Variants of a nanobody designed against a BrnT family toxin

The target was a bacterial toxin of the BrnT family, or possibly one domain of it.

Target sequence: MEFTWTNSKRRSNRAKHGLDFADAEQVFAGPTLTREDARVDYDEQRFNTTGLLGVQVVVITHTESEDCIHVISMRKAEPHEIEGFFSYL

Starting nanobody (VHH): QVQLVESGGGLVQPGGSLRLSCVASGFAELGLIIKAYGWFRQAPGKEREGLSLIANLKEDFTSYSDSVKGRFTISRDNAKNTVYLQMNSLKPEDTAVYYCVAYARKGDEGLEYWGQGTQVTVSS

Co-folded model of the target and the binder:
């Protein structure tokens, strides 16, 4: 599984959320909850994956292709997302 | 009523060890199923910091912050509804109030519960 992102998105996400896309592989290596975004934008299918970066619950927005996950954003989970994640597990 | 009670804090010299315990009670009586435990700490004048988490999956999943990885070990004893934090190679910067957290499920609802905290002081 390969992880990709644009450098401009990586920089803006780091500035906005304090999280680095390079850590996405660690999140996907642990327990995750993935849901398709029902408000799918035109021309692409997006997913939201909730998982763990260390002890922090995070949400990664991404697309997928055959062997690649393309990371679009990475942020801290909101309280209801944290609750949903642990309820699922 | 739901309760998390930490113990095992105290004063220790640099390089020493402590084992924190957190006993969970009242969860089963209210239909709450604990899915994960966490340990957090807060030093005076600093933001609360997550240290370790243990989640009850097919196998236990453990995770650590970089600041404690290799020195602290989280474990649990489900028969006693207890989570532990073994803290080795303690440093003055580990001085803080340490909190136990439980992430629980009741039906489809997820809930988090916090203990009262236990003081750990690392000083010569």
């Amino acid at each position: 599984m390969e992880f990709t992102w644009t450098n401009s998105k990586r920089r803006s996400n780091r500035a906005k959320h304090g999280l680095d896309f390079a850590d996405a592989e660690q999140v996907f290596a642990g327990p995750t909850l993935t849901r398709e975004d029902a408000r799918v934008d035109y021309d692409e299918q997006r997913f939201n994956t909730t998982g763990l970066l260390g002890v922090q619950v995070v949400v990664i927005t991404h697309t997928e292709s055959e062997d690649c996950i393309h990371v679009i954003s990475m942020r801290k989970a909101e309280p209801h997302e944290i609750e949903g994640f642990f309820s699922y597990l | 009523q739901v309760q998390l009670v930490e113990s095992g804090g105290g004063l220790v010299q640099p390089g020493g060890s402590l084992r924190l315990s957190c006993v969970a009670s009242g969860f089963a009586e209210l239909g709450l199923i604990i899915k994960a435990y966490g340990w957090f700490r807060q030093a005076p004048g600093k933001e609360r910091e997550g240290l370790s988490l243990i989640a009850n999956l097919k196998e236990d999943f453990t995770s650590y912050s970089d600041s404690v990885k290799g020195r602290f070990t989280i474990s649990r004893d489900n028969a006693k509804n207890t989570v532990y934090l073994q803290m080795n190679s303690l440093k003055p910067e580990d001085t803080a109030v340490y909190y136990c957290v439980a992430y629980a499920r009741k039906g489809d609802e997820g809930l988090e519960y916090w203990g009262q905290g236990t003081q750990v002081t690392v000083s010569s």

The site on the target comprised a helical face (Ile82, Glu83, Phe86, Ser87), the strand residue Leu52, and the loop residues Gly30, Pro31, Gly54, Val55 and Leu89. All structures, and all effects on binding, were computed rather than measured. Numbering is sequential along each chain and follows no antibody scheme. Every change was made to the binder, starting from the best design so far, termed the parent.

1. G110H replaced a CDR3 glycine that grazed target Glu83 and Ser87. The variant had lower predicted affinity than the parent. No reliable pose emerged to explain the loss.

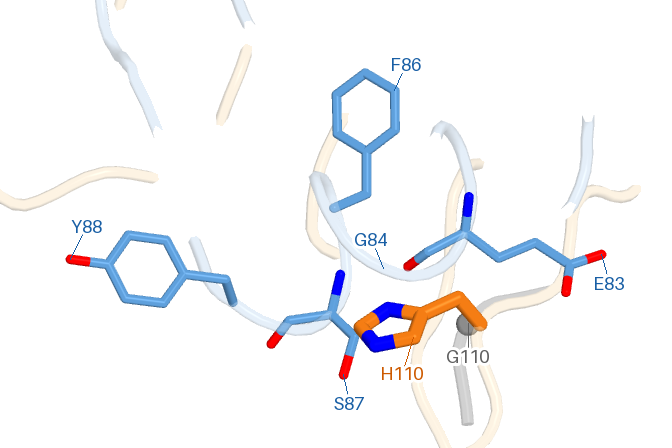
G110H overlaid on the parent's pose near target Glu83, Phe86 and Ser87, with the old residue gray, the new orange and the target blue. In every panel, a dashed line is a polar contact in that particular model; only those that persist from model to model count as bonds in the text.

2. E109A shortened a CDR3 glutamate in marginal contact with target Ser87. Once it was in the sequence, predicted affinity fell. The variant could not be placed confidently, and so slight an original contact offered little explanation.

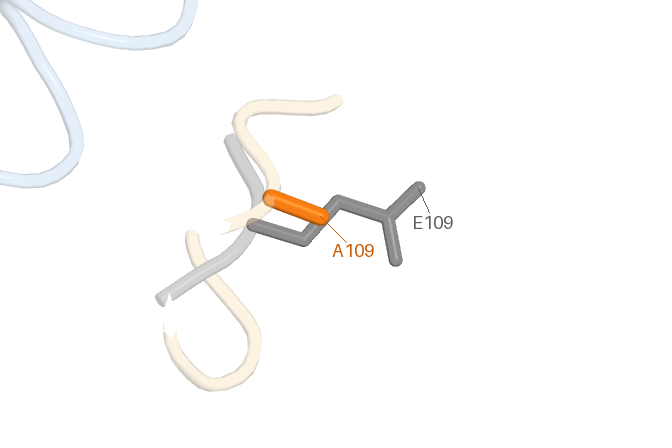
E109A overlaid on the parent's pose, with no target residue near enough to draw.

3. L53I and G110I altered a CDR2 leucine resting on target Phe86 and the glycine near target Glu83 and Ser87. Of parent and variant, neither was clearly the better predicted binder, and the parent was kept. Ile53 contacted target Leu52, Val55 and Phe86, and Ile110 met target Glu83, Phe86 and Ser87, so more contact brought no net benefit.

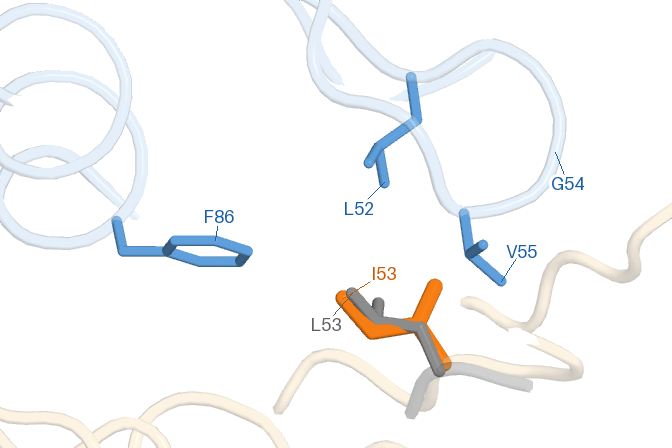
L53I with target Leu52, Val55 and Phe86.

4. L53G and Y103D replaced the leucine on target Phe86 and a CDR3 tyrosine lying against target Ile82 and Phe86. The variant had far lower predicted affinity. Its pose was uncertain, but removing nonpolar bulk and placing a charge beside a hydrophobic patch could both have contributed.

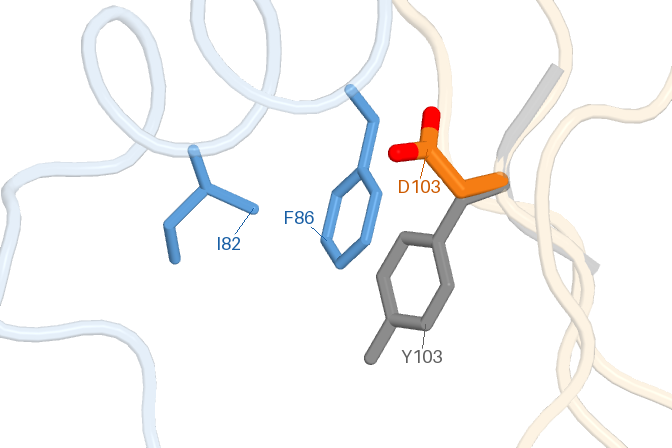
Y103D overlaid on the parent's pose, with target Ile82 and Phe86.

5. Y103V changed only the tyrosine against target Ile82 and Phe86. With valine in place, computed affinity was lower. No dependable pose was obtained; valine may have been too short to cover the patch.

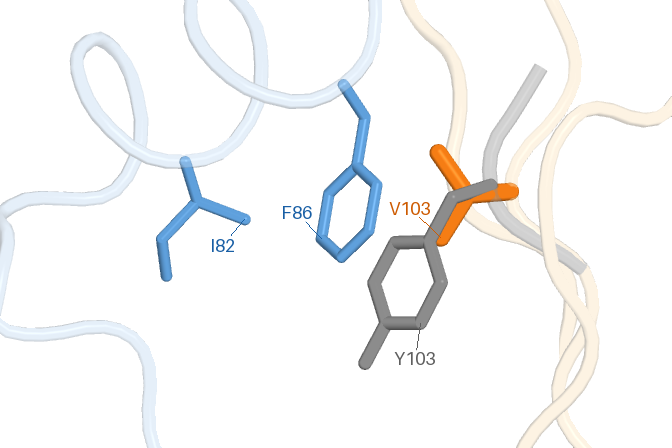
Y103V with target Ile82 and Phe86.

6. F61L replaced a CDR2 phenylalanine seated on target Gly30, Pro31 and Leu52. Of the two designs, the parent was the better predicted binder. The new contacts were unresolved, but a flat ring plausibly suited this glycine and proline surface better than a branched chain.

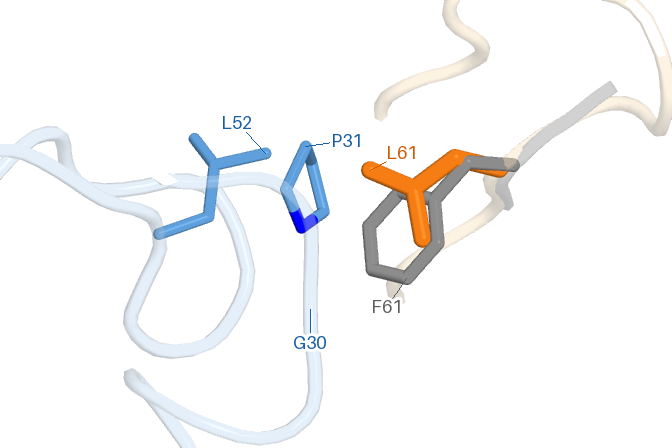
F61L overlaid on the parent's pose, with target Gly30, Pro31 and Leu52.

7. A55V and Y103F altered a CDR2 alanine lacking steady target contact and the tyrosine on target Ile82 and Phe86. The variant had far higher predicted affinity and became the parent. Phe103 kept both contacts, and binder Val55 brushed target Leu52, Phe86 and Leu89. Binder Leu53 and Ser63 stopped packing against target Phe86 and Gly54, respectively. A more nonpolar surface probably suited the site, although neither change could be credited alone.

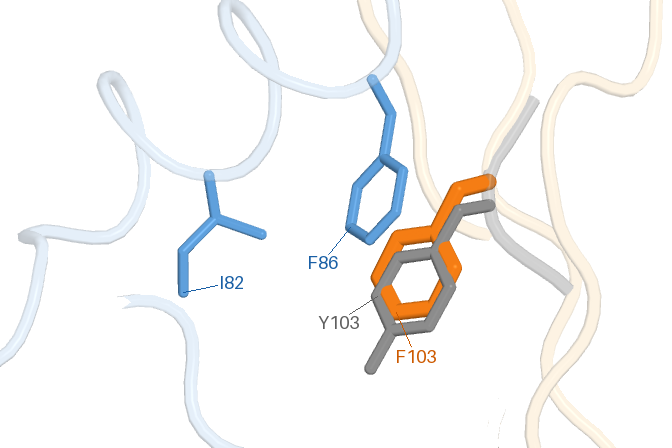
Y103F with target Ile82 and Phe86.

8. K35I replaced a CDR1 lysine that lay on target Phe86 and hydrogen-bonded to the backbone of target Leu89. Once it was introduced, predicted affinity dropped sharply. Ile35 touched only target Leu89, while binder Ser63 regained packing against target Gly54. Isoleucine's side chain cannot donate a hydrogen bond, which probably mattered, as may the lost Phe86 contact.

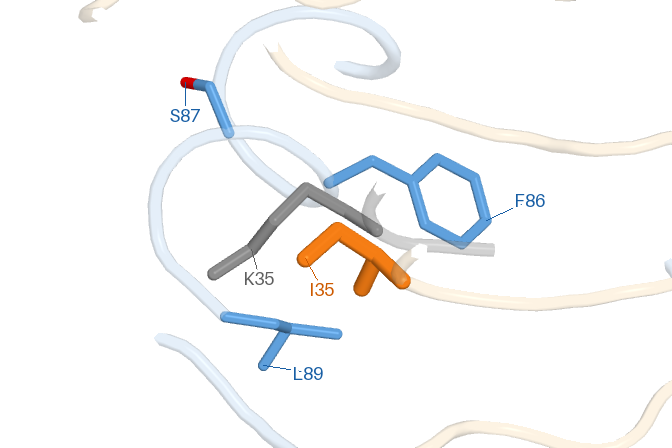
K35I with target Phe86, Ser87 and Leu89.

9. G110N replaced the glycine skimming target Glu83 and Ser87. The parent was by far the better predicted binder of the two. Asn110 pressed against target Glu83, and binder Ala36 and Phe103 both lost their packing on target Phe86, suggesting that it disturbed the neighboring hydrophobic contacts.

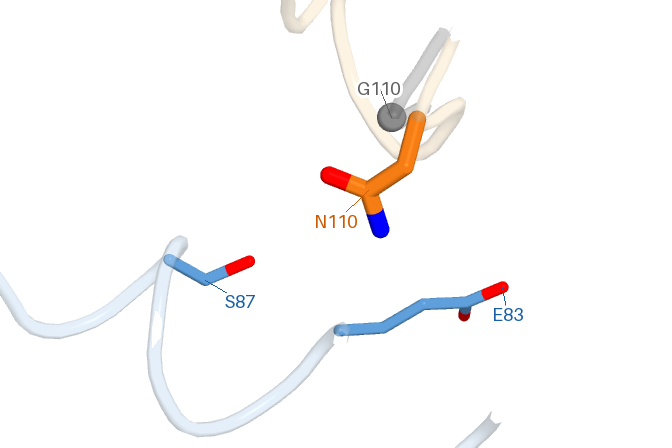
G110N with target Glu83 and Ser87, the parent overlaid on the variant's pose.

10. F103T removed the ring covering target Ile82 and Phe86. The variant had lower computed affinity than the parent. Thr103 reached only Phe86, and although binder Lys35 gained packing against target Leu89, this apparently did not make up for uncovering Ile82.

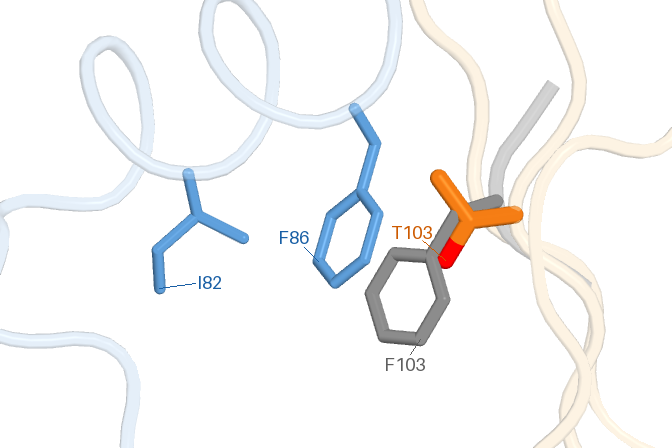
F103T with target Ile82 and Phe86.

11. F61L and D108Y replaced the ring on target Gly30, Pro31 and Leu52 and a CDR3 aspartate grazing target Ser87 and Tyr88. With both present, predicted affinity was far lower. Leu61 retained only target Pro31, and Tyr108 scarcely met target Ser87. Binder Leu53 lost target Leu52, though binder Lys35 and Ser63 gained packing. Given trial 6, losing the ring probably contributed.

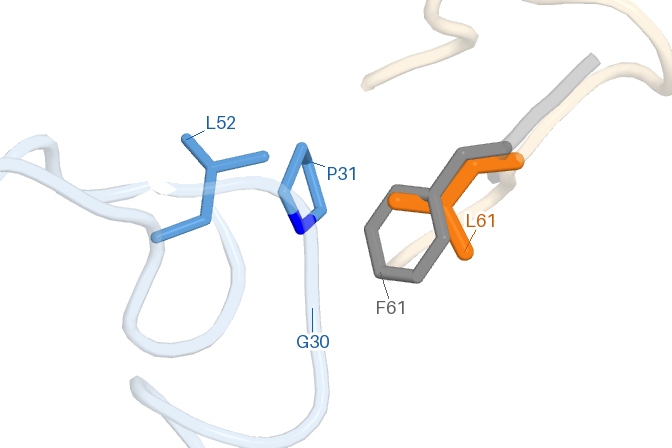
F61L with target Gly30, Pro31 and Leu52.

12. L53A and F103L altered the leucine, now against target Leu52 and Val55, and the ring on target Ile82 and Phe86. Of the two designs, the parent was predicted to bind far better. No trustworthy pose resulted; shrinking both side chains may have left the interface underfilled.

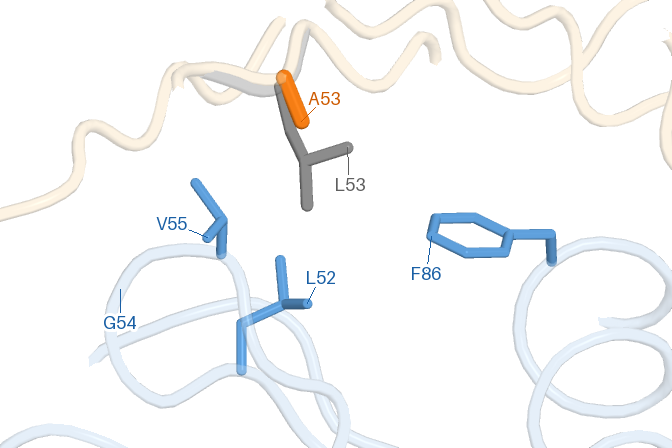
L53A overlaid on the parent's pose, with target Leu52, Val55 and Phe86.

13. G110H, now in the newer parent, again replaced the glycine lightly touching target Glu83 and Ser87. The variant had lower predicted affinity. His110 contacted target Glu83 and Phe86 while binder Phe103 lost Phe86, so histidine may have displaced a more useful contact.

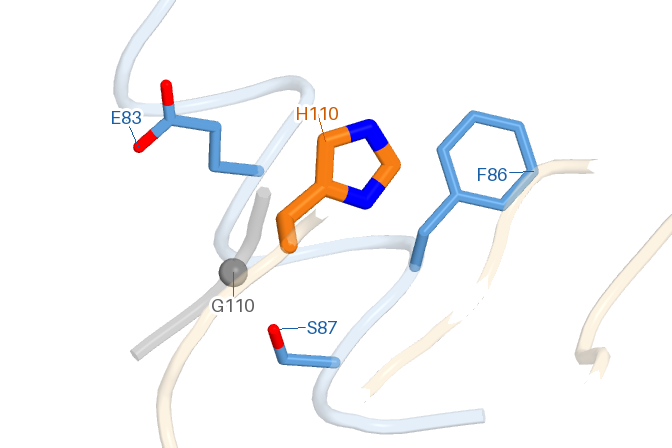
G110H with target Glu83, Phe86 and Ser87.

14. F61V and L111F replaced the ring on target Gly30, Pro31 and Leu52 and a CDR3 leucine without steady target contact. Once both were in the sequence, computed affinity fell steeply. Neither new residue consistently reached the target, although binder Ser63 gained packing against target Gly54. The vacated patch was the likelier cause, but the changes were not separated.

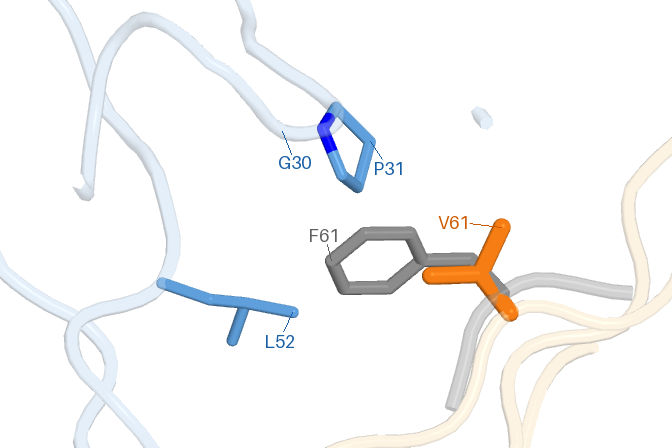
F61V with target Gly30, Pro31 and Leu52.

15. L53V shortened the leucine against target Leu52 and Val55. Neither design was clearly the better predicted binder, so the parent stayed. Val53 kept only target Val55, suggesting that its Leu52 contact was dispensable.

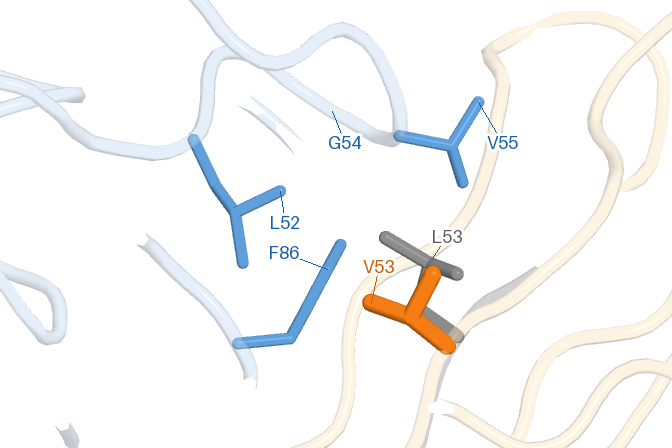
L53V with target Leu52, Val55 and Phe86.

16. E112T replaced a CDR3 glutamate lying close to target Glu83. The variant had higher predicted affinity and became the parent. Thr112 packed against Glu83 and formed both backbone and side-chain hydrogen bonds with it. The gain probably came from exchanging repulsion between like charges for a favorable polar pairing.

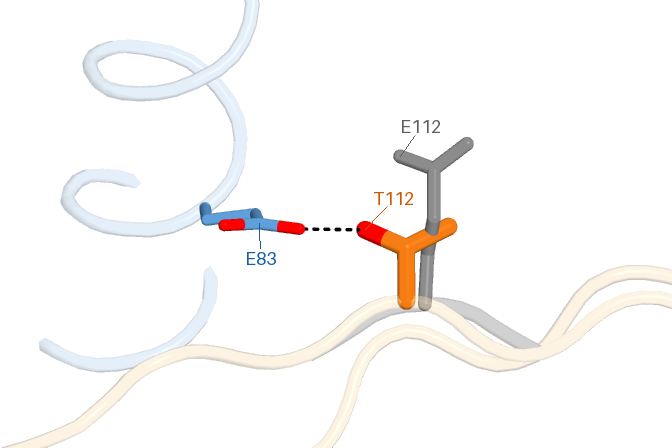
E112T with target Glu83.

17. F61N and L111Q replaced the ring on target Gly30, Pro31 and Leu52 and a leucine now grazing target Glu83. With both in place, predicted affinity was lower. Asn61 only brushed target Pro31, Gln111 remained marginal, and binder Leu53 lost target Leu52. A small polar amide was probably a poor substitute for the ring, though L111Q may also have contributed.

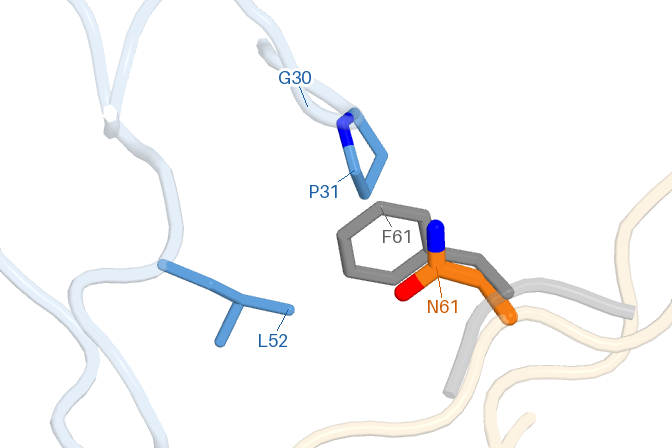
F61N with target Gly30, Pro31 and Leu52.

18. F61W enlarged the ring on target Gly30, Pro31 and Leu52. The two designs were predicted to bind about equally well, and the parent was retained. Trp61 preserved the same contacts, consistent with a preference for an aromatic face that gained nothing from extra size.

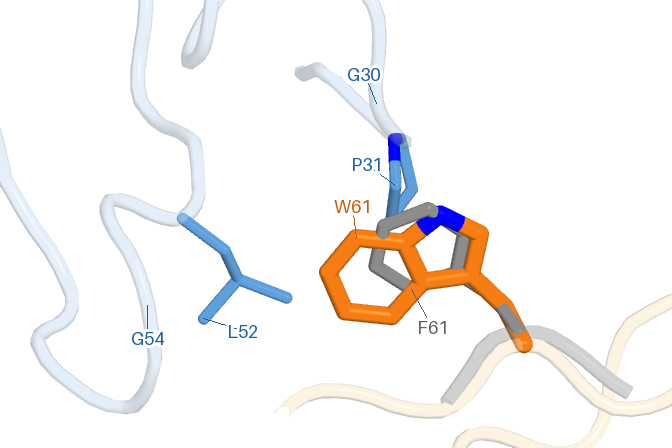
F61W with target Gly30, Pro31, Leu52 and Gly54.

19. K35Y replaced the lysine that lay against target Phe86 and Leu89 and hydrogen-bonded to the latter's backbone. The variant had far lower predicted affinity. Tyr35 contacted target Phe86 and Ser87, and binder Leu53 lost target Leu52. As with isoleucine, the hydrogen bond disappeared, making it the likely common cause.

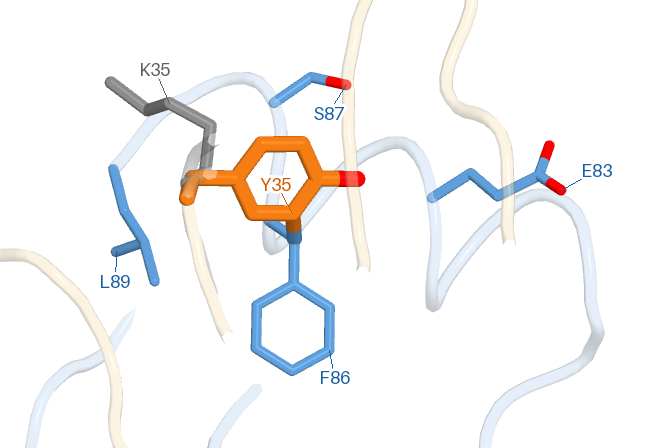
K35Y with target Glu83, Phe86, Ser87 and Leu89.

The best design was that of trial 16, which carried A55V, Y103F and E112T. It had a confidently modelled interface and was predicted to bind far better than the start.

Final sequence: QVQLVESGGGLVQPGGSLRLSCVASGFAELGLIIKAYGWFRQAPGKEREGLSLIVNLKEDFTSYSDSVKGRFTISRDNAKNTVYLQMNSLKPEDTAVYYCVAFARKGDEGLTYWGQGTQVTVSS

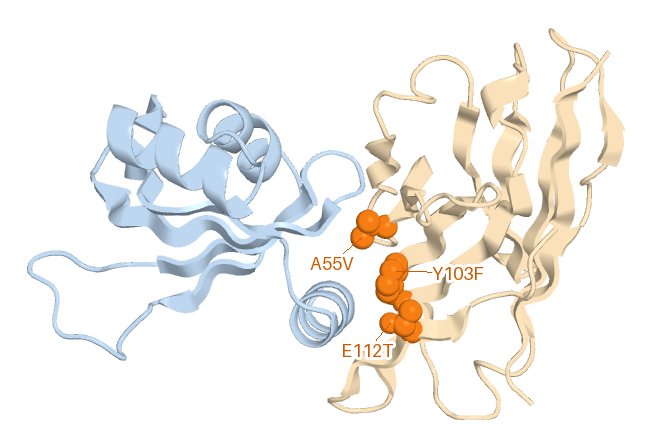
The final complex, with the target pale blue, the binder pale orange and side chains differing from the start as orange spheres.

Overall, the predictions favored two aromatic anchors on the binder: phenylalanine or tryptophan at position 61, over target Gly30, Pro31 and Leu52, and phenylalanine at 103, over target Ile82 and Phe86, accompanied by valine at binder position 55. They also favored two polar partners, Lys35 for the backbone of target Leu89 and Thr112 for target Glu83. Binder position 53 accepted leucine or valine, and isoleucine in a paired change. Binder Ala36, Leu57, Ser63 and Arg105 completed the interface but were not varied.

The predictions disfavored smaller, nonaromatic residues at binder positions 61 and 103, loss of the hydrogen bond from Lys35, and a negative charge beside target Glu83. Binder Glu109 was preferred to alanine, for unclear reasons. Glycine was the safest choice at 110, where histidine and asparagine appeared to disrupt packing on target Phe86, and isoleucine, tested only alongside L53I, brought no gain.